Editing an antibody Fv against an NTF2 fold immunity protein

The target was an NTF2 fold immunity protein from Microbulbifer, and the sequence used may represent a single domain of it. The site was a helical, highly charged patch of its surface, together with the loop that follows.

Target sequence: MTTTIALLLLVSAPSFASECNRELAKEVGIKAIKSKFPNEHKEHKPFAVAADKQFWFVVPAVVGKYSRGGGAPEAVIEKKSCRVVRVSLAK

Starting Fv: VH: EVQLVQSGAEVKKPGASVKVSCKASGYTFTDHDMYWVRQAPGQGLEWIGEIDPEDGDTNFNEKFKSRATLTVDTSTSTAYLELSSLRSEDTAVYYCARLLKEPYWGQGTLVTVSS VL: DIQMTQSPSSLSASVGDRVTITCKASQNVNNKLAWFQQKPGKAPKGLIYSASTLQSGVPSRFSGSGSGTDFTLTISSLQPEDFATYYCQQSDTTPYTFGQGTKVEIK

This is the structural model for those sequences.
């Protein structure tokens, strides 16, 4: 049975960049934070991802005492579109 | 324990280049920017630039931008500074450093530029 | 570039003395000011960051104050191990810049 050509096409199709998974959201969110708040990006690395039903939240992995002056950066990404809907400093 | 171990001392002639290595251990290399600072004999500290090991993004003191190159090899957790077109005033101890939260410094690399 | 000017350039003091070192920035650096200690032949060691926050493991006789353009490092009672050169550094704006250093010597 040599009809494996359709299987190869299926393997190449399922992971289109339009899927807004945790990894893509992290990359998009970190880039947005670095662009808008470059100093807070440096001060608060590394970042982690939290989620609810509608959004990804890219936030510092550890809340540190080093954030006194600038607040902790946050990026909010809509799961539906993978668009950054907010980049802000908490507190 | 965090360690930054630098390559050994170098003696160079004017016009040559030097490449200093800085091997990091004891932490996730891509989680922290690497900074390069130099100190001429009997002088103060001078920031050369920084590199983000996650994406290779660099930022330089304009004084060095035309002659300095910062790179990383994430597979070996090693950062590199290359300084070209050396002059006698480039004679200094060169430090790599991880700064901000918990600062750690390499032991320094003496680069001597003489004819 | 932001120029960082320390005063004095050097001082002589006795064990037990109160030592004050100042650092002036040529423009506002908010609280993005660190103090470093360096002994001969050694790499710098962090003392204070964010103008007034003591780094872990640093003795409480060290303190920092100030914001904006005027900053002070104070050693409340100088100890023999405190004879060193001290640097301020701003991290508000690239290029990051250091003060010229203040050498603290034994009298």
């Amino acid at each position: 049975m040599t009809t494996t050509i359709a299987l190869l096409l299926l393997v190449s199709a399922p992971s289109f960049a339009s899927e807004c998974n945790r990894e893509l959201a992290k990359e998009v969110g970190i880039k947005a934070i670095k662009s808008k708040f470059p100093n807070e990006h440096k001060e608060h690395k590394p970042f982690a991802v939290a989620a609810d039903k509608q959004f990804w939240f890219v936030v510092p992995a550890v809340v540190g005492k080093y954030s006194r002056g600038g607040g902790a950066p946050e990026a909010v990404i809509e799961k539906k579109s993978c668009r950054v809907v907010r980049v802000s400093l908490a507190k | 324990e965090v360690q930054l171990v630098q390559s050994g001392a170098e003696v160079k002639k004017p016009g040559a280049s030097v490449k200093v290595s800085c091997k990091a251990s004891g932490y996730t290399f891509t989680d922290h920017d690497m900074y390069w600072v130099r100190q001429a004999p009997g002088q103060g500290l001078e920031w050369i630039g920084e590199i983000d090991p996650e994406d290779g993004d660099t930022n330089f003191n304009e004084k060095f931008k035309s002659r300095a190159t910062l790179t990383v090899d994430t597979s070996t957790s090693t950062a590199y500074l290359e300084l070209s077109s050396l002059r006698s005033e480039d004679t200094a101890v060169y430090y790599c450093a991880r700064l901000l939260k918990e600062p750690y410094w390499g032991q320094g690399t003496l680069v001597t530029v003489s004819s | 570039d932001i120029q960082m000017t320390q005063s004095p350039s050097s001082l002589s003091a006795s064990v037990g003395d109160r030592v004050t070192i100042t650092c002036k920035a040529s423009q506002n650096v908010n609280n993005k000011l660190a103090w470093f200690q360096q002994k001969p032949g050694k790499a710098p060691k962090g003392l204070i960051y964010s103008a007034s926050t003591l780094q872990s493991g640093v003795p409480s006789r060290f303190s920092g104050s100030g914001s904006g353009t005027d900053f002070t490092l104070t050693i409340s009672s100088l100890q023999p191990e405190d004879f060193a050169t001290y640097y301020c550094q701003q991290s508000d704006t690239t290029p990051y810049t250091f003060g010229q250093g203040t050498k603290v010597e034994i009298k």

Every structure here was modelled, and every gain, loss or tie is a computed estimate rather than a measurement. Binder residues are marked HC (heavy chain) or LC (light chain), and residues without a prefix belong to the target. Numbering runs sequentially along each chain and follows no antibody scheme.

In the starting model, acidic HC residues met the target's lysines: HC Asp52, HC Asp55 and HC Asp57 paired with Lys34, HC Glu50 with Lys42, and HC Asp33 and HC Asp52 with Lys45. HC Asp31 rested against Pro46 and HC Leu100 against Lys42. On the light chain, LC Lys32 formed a salt bridge with Glu43, and the backbone of LC Asp92 hydrogen-bonded to Asn39. Each step was made on the current lead, the best design so far, and judged against it.

Step 1. HC D55Y, in CDR-H2, left predicted affinity about unchanged. The aspartate had formed a salt bridge with Lys34, whereas the tyrosine lay against Ile30 and Lys31. The new packing may have offset the lost charge pair, or that pair may have mattered little with other acids close to Lys34. The starting design remained the current lead.

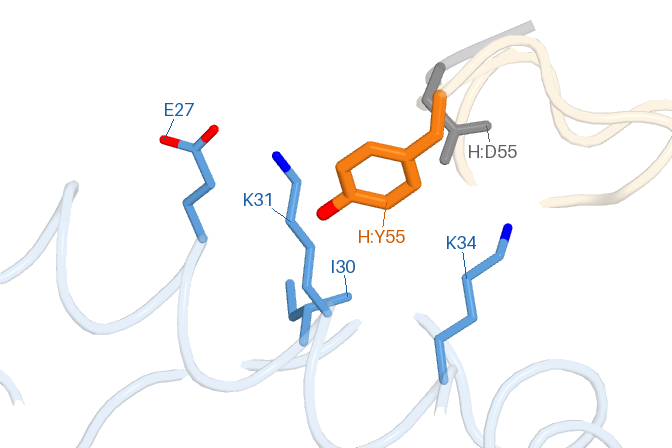
HC D55Y near target Glu27, Ile30, Lys31 and Lys34, with the old side chain gray, the new one orange and target residues blue. Dashes in these pictures mark polar contacts in a single prediction; a bond that most other predictions lack is treated as absent in the text.

Step 2. LC N31D (CDR-L1), LC Y49L (framework) and LC Y96F (CDR-L3) were together favored by the calculation. LC Asn31 had made no persistent contact, and the aspartate only grazed Arg68 and Gly69. LC position 49 had no stable contact with either side chain. Removing the hydroxyl of LC Tyr96 cost a hydrogen bond to Lys42, and HC Lys101 also lost its hydrogen bond to the Glu43 backbone. These contacts did not explain the gain, and no single edit could be credited. All three were carried forward.

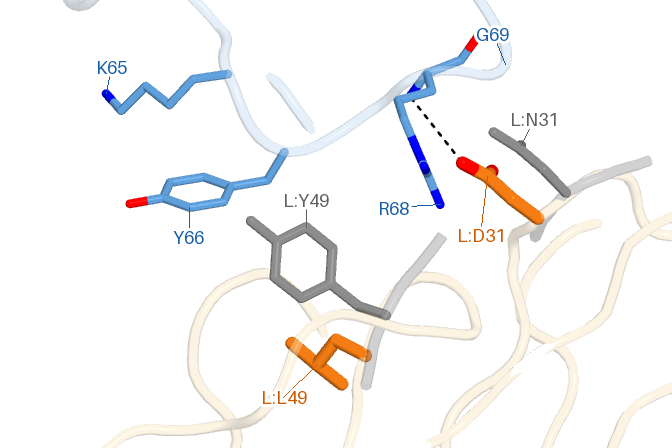
LC N31D and LC Y49L, shown with target Lys65, Tyr66, Arg68 and Gly69.

Step 3. The reversion LC D31N made no appreciable difference to the score. The aspartate's faint contact with Arg68 and Gly69 disappeared, and the asparagine made no lasting contact in its place. This suggested that the negative charge here had contributed little to the previous gain. The current lead kept LC Asp31.

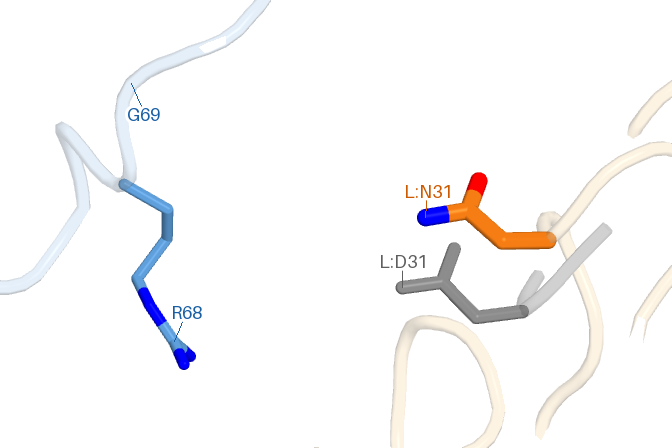
LC D31N beside target Arg68 and Gly69.

Step 4. Combining HC D57Y (CDR-H2) with LC S52A (CDR-L2) was predicted to impair binding. HC Asp57 had both packed against Lys34 and paired with its charge, and the tyrosine preserved only the packing. LC Ser52 had hydrogen-bonded to Arg68 in the current lead, which alanine, lacking a hydroxyl, could not do. Either polar loss might have been responsible, and both edits were dropped.

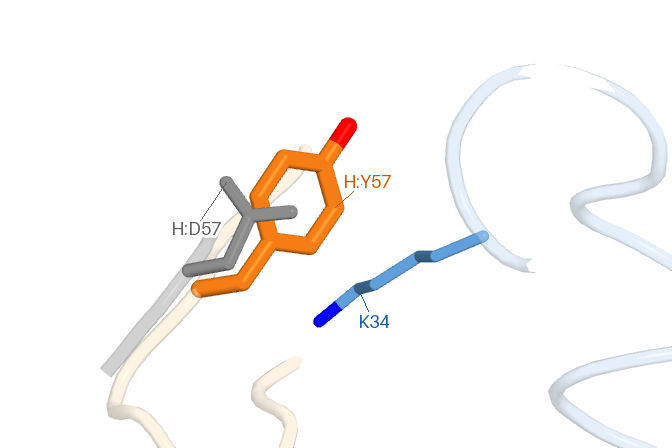
HC D57Y next to target Lys34.

Step 5. With HC D33Y, in CDR-H1, predicted affinity rose sharply. The aspartate had offered a salt bridge to Lys45. The tyrosine hydrogen-bonded to His41 and packed against His41, Lys42 and Lys45. Lys45 also found new partners, a salt bridge with HC Glu54 and a hydrogen bond with the backbone of HC Thr30. Lysine has a long hydrocarbon stem beneath its charged tip, so the likely explanation was that the ring covered nonpolar surface while neighboring groups satisfied the charge. This variant became the current lead.

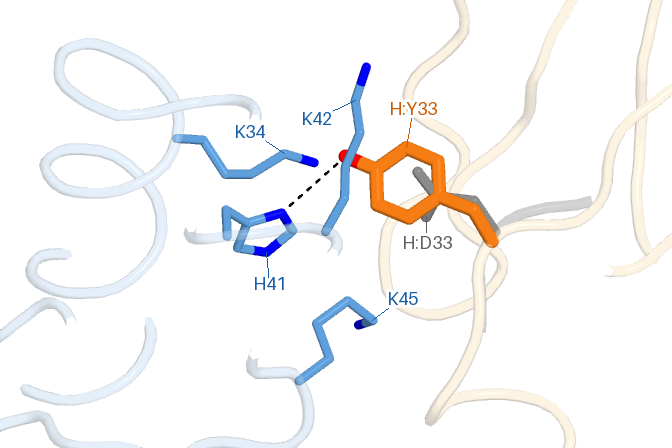
HC D33Y among target Lys34, His41, Lys42 and Lys45.

Step 6. HC D55Y, now on the background containing HC Tyr33, was neutral in the calculation. The salt bridge to Lys34 again gave way to packing on Ile30. Elsewhere, HC Asp57 stopped packing against Lys34, and HC Glu102 against Tyr66. As in step 1, this position appeared to accept either an acid or an aromatic ring, and the edit was not adopted.

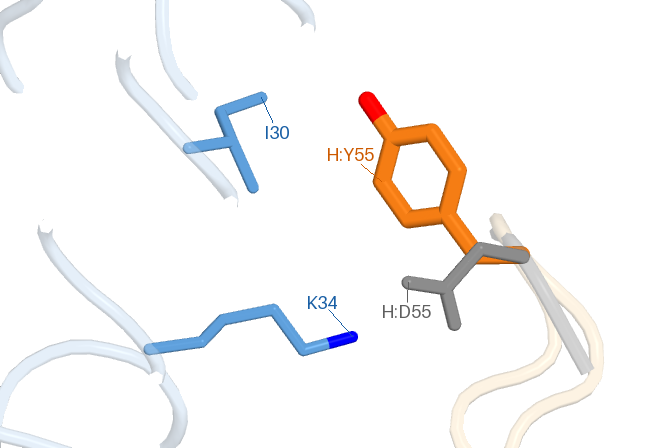
HC D55Y with target Ile30 and Lys34.

Step 7. HC Y33F together with LC S91Y (CDR-L3) gave a poorer predicted binder. Phenylalanine retained the packing against His41, Lys42 and Lys45 but could not hydrogen-bond to His41. LC Ser91 had only brushed Asn39, and the much larger tyrosine merely brushed Glu43. The missing hydroxyl at HC position 33 was a plausible cause, although a cost from the added LC bulk could not be excluded. The current lead stood.

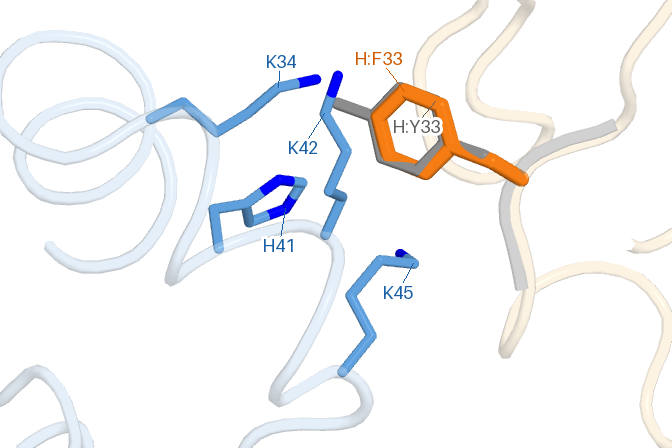
HC Y33F, drawn with target Lys34, His41, Lys42 and Lys45.

Step 8. The pair HC Y33S and LC D92G (CDR-L3) was strongly disfavored by the calculation. No reliable bound arrangement emerged, so new contacts could not be assigned. Serine has a hydroxyl but lacks the reach and the ring with which HC Tyr33 had engaged His41, Lys42 and Lys45. LC Asp92 had bonded to Asn39 through its backbone, which glycine retains, but glycine's flexibility might have loosened the loop. The two effects could not be separated, and neither edit was kept.

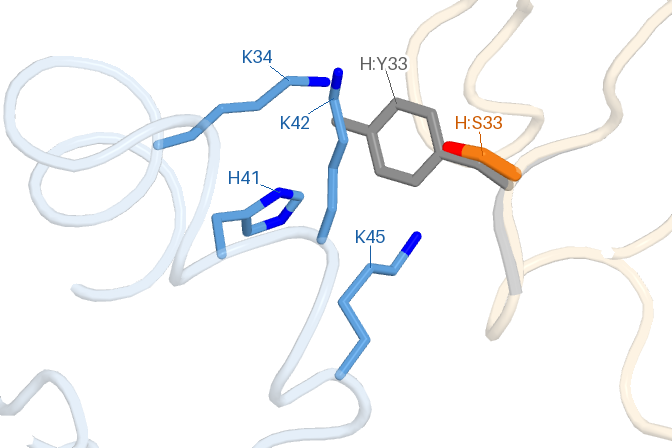
HC Y33S at the site formed by target Lys34, His41, Lys42 and Lys45.

Step 9. HC L100I (CDR-H3) plus LC K32R (CDR-L1) was predicted to improve binding. HC Leu100 had packed against Lys42, and isoleucine, which branches closer to the backbone, touched Glu43 as well. LC Lys32 had packed against Glu43 and paired with its charge. The arginine formed salt bridges with both Glu40 and Glu43 and lay against Asn39. Its broad guanidinium group can serve neighboring carboxylates at once, which seemed well suited to this acidic spot, though the gain belonged to the two edits jointly. Both entered the current lead.

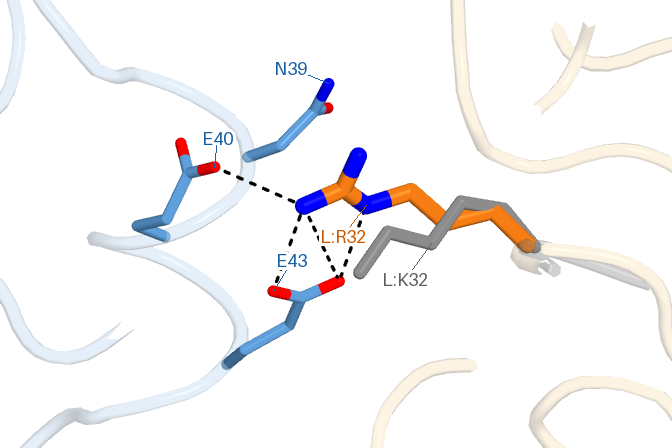
LC K32R facing target Asn39, Glu40 and Glu43.

Step 10. Predicted affinity fell when HC I100L and LC R32K were combined with HC K101D (CDR-H3). The two reversions restored the narrower contacts, with leucine on Lys42 alone and lysine on Glu43 alone. In the current lead, HC Lys101 had packed against Glu43 and hydrogen-bonded to the Lys45 backbone, while the aspartate made no stable contact. An acid near Glu43 might be repelled, but undoing step 9 could by itself have accounted for the fall. The variant was set aside.

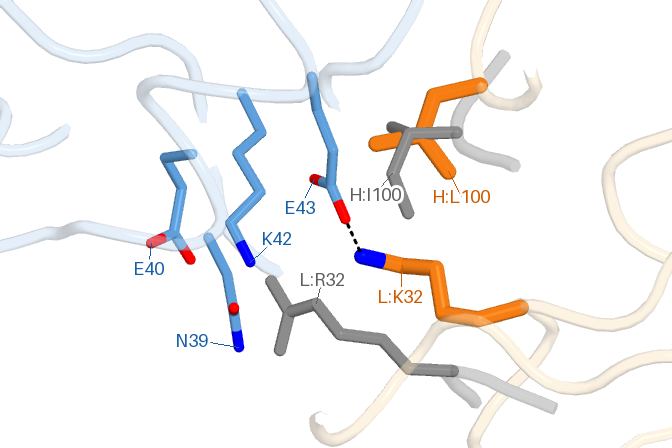
LC R32K and HC I100L, with target Asn39, Glu40, Lys42 and Glu43.

Step 11. A variant carrying HC D52T (CDR-H2), LC D92G and LC T94S (both CDR-L3) was far inferior by the score. The model could not place it on the target with confidence. HC Asp52 had bridged Lys34 and Lys45, a role that uncharged threonine would be unlikely to fill, whereas LC Thr94 had made only marginal contact with Lys42. LC D92G had also been present when the pose became uncertain in step 8, so it was a suspect too, though it was never tested alone. None of these edits was retained.

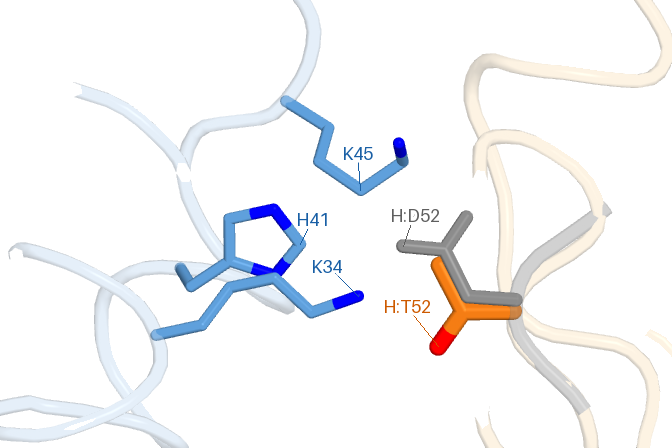
HC D52T with target Lys34, His41 and Lys45, the variant overlaid on the earlier design's pose.

Step 12. When LC D31N was applied to the current lead from step 9, predicted affinity held level. Neither aspartate nor asparagine kept any regular contact with the target. This agreed with step 3 and suggested that the position lay at the margin of the interface. LC Asp31 stayed.

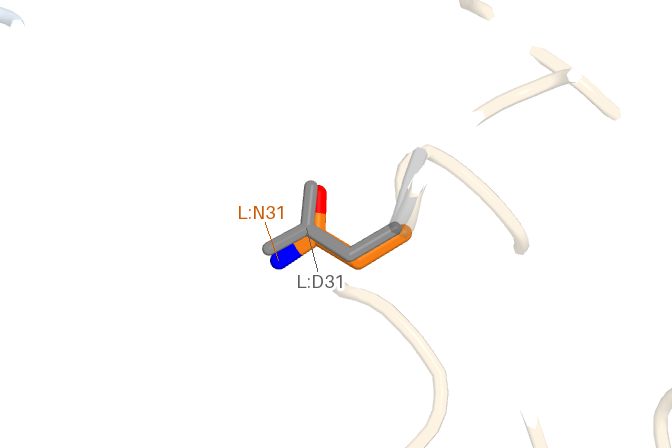
LC D31N, with no target residue near enough to be drawn.

Step 13. HC T30I (CDR-H1), HC Y33F and LC R32S together produced a much poorer predicted binder. The Fv docked in a different pose. The backbone hydrogen bond from HC position 30 moved from Lys45 to Lys31, and HC Phe33 packed against Glu27 and Lys31, away from the tyrosine's site at His41. LC Ser32 hydrogen-bonded to and packed against Glu23, and the arginine's salt bridges to Glu40 and Glu43 were gone. Weakening anchors on both chains at once may have released the original pose, but the share of each edit was unknown. The current lead was unchanged.

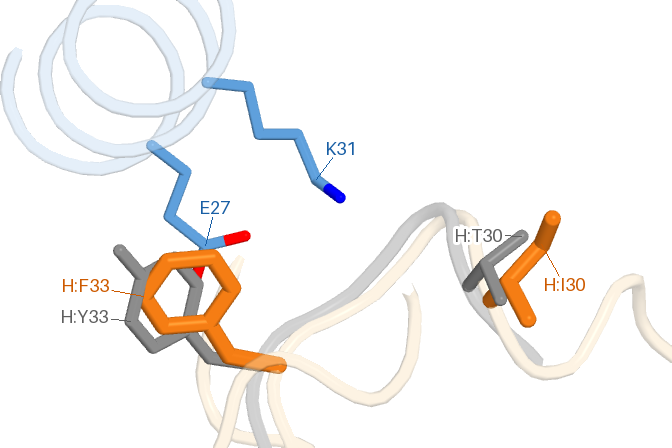
HC Y33F and HC T30I near target Glu27 and Lys31, with the old binder overlaid on the new pose.

Step 14. The reversion LC F96Y was neither favored nor disfavored. Phenylalanine had scarcely reached Lys42, and tyrosine restored the hydrogen bond seen in the starting model. That bond apparently brought little net benefit, perhaps because Lys42 already had a charged partner in HC Glu50. LC Phe96 was kept.

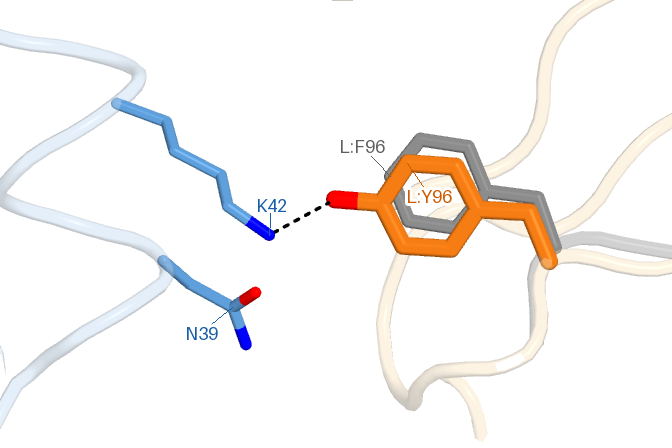
LC F96Y alongside target Asn39 and Lys42.

Step 15. LC S91D scored about the same as the current lead. The serine's slight contact with Asn39 was replaced by a salt bridge to Arg68. A charge pair can cost about as much in lost hydration as it returns, which might explain why the new contact brought no predicted gain. The edit was not carried forward.

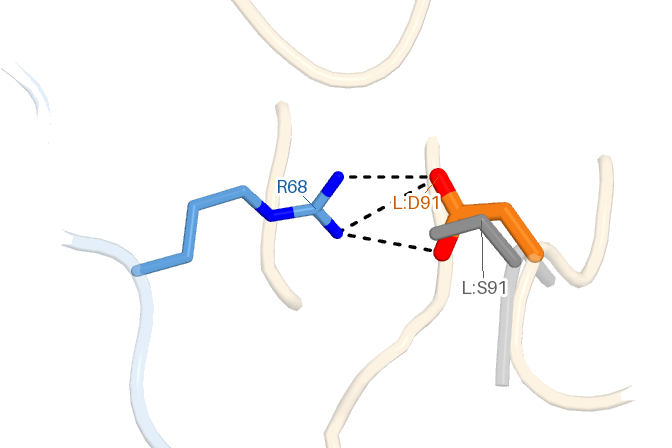
LC S91D and target Arg68.

The best design overall was the one from step 9. It carried HC D33Y and L100I, with LC N31D, K32R, Y49L and Y96F. It was a far better predicted binder than the starting Fv, and its interface was modelled with confidence.

Final Fv: VH: EVQLVQSGAEVKKPGASVKVSCKASGYTFTDHYMYWVRQAPGQGLEWIGEIDPEDGDTNFNEKFKSRATLTVDTSTSTAYLELSSLRSEDTAVYYCARLIKEPYWGQGTLVTVSS VL: DIQMTQSPSSLSASVGDRVTITCKASQNVNDRLAWFQQKPGKAPKGLILSASTLQSGVPSRFSGSGSGTDFTLTISSLQPEDFATYYCQQSDTTPFTFGQGTKVEIK

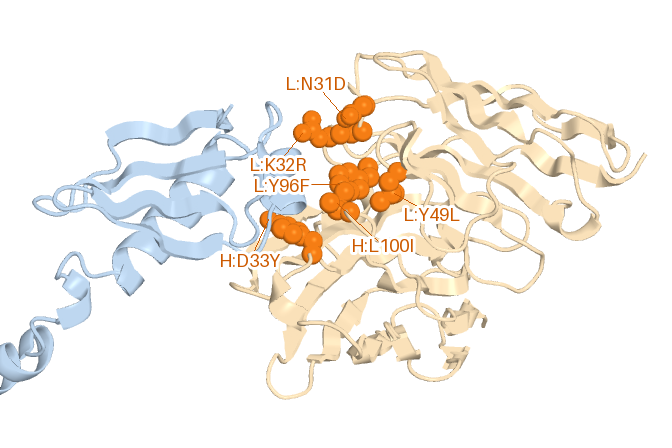
The whole final complex, with the target pale blue, the binder pale orange and the side chains that differ from the start as orange spheres.

The predictions favored a binder that covers the target's His41, Lys42 and Lys45 with an aromatic ring able to hydrogen-bond to His41. Tyrosine at HC position 33 did this and gave the only large gain traced to a single edit. Around it, the favored design kept acids facing the lysines: HC Glu50 for Lys42, HC Asp52 for Lys34 and Lys45, HC Glu54 for Lys45 and HC Asp57 for Lys34. Toward the acidic Glu40 and Glu43, the calculation preferred arginine at LC position 32, jointly with a branched hydrophobic isoleucine at HC position 100. HC Lys101 lay against Glu43, and the backbone of LC Asp92 held Asn39.

HC position 55 and LC positions 31 and 96 tolerated the alternatives tried, as did LC position 91 with aspartate, so an added polar contact did not necessarily raise predicted affinity. The predictions argued against replacing HC Tyr33 with phenylalanine or serine, removing the charge at HC position 52 or 57, shortening LC Arg32, placing an acid at HC position 101 or putting glycine at LC position 92. Each of those warnings came from combined edits, so none was established for one position alone.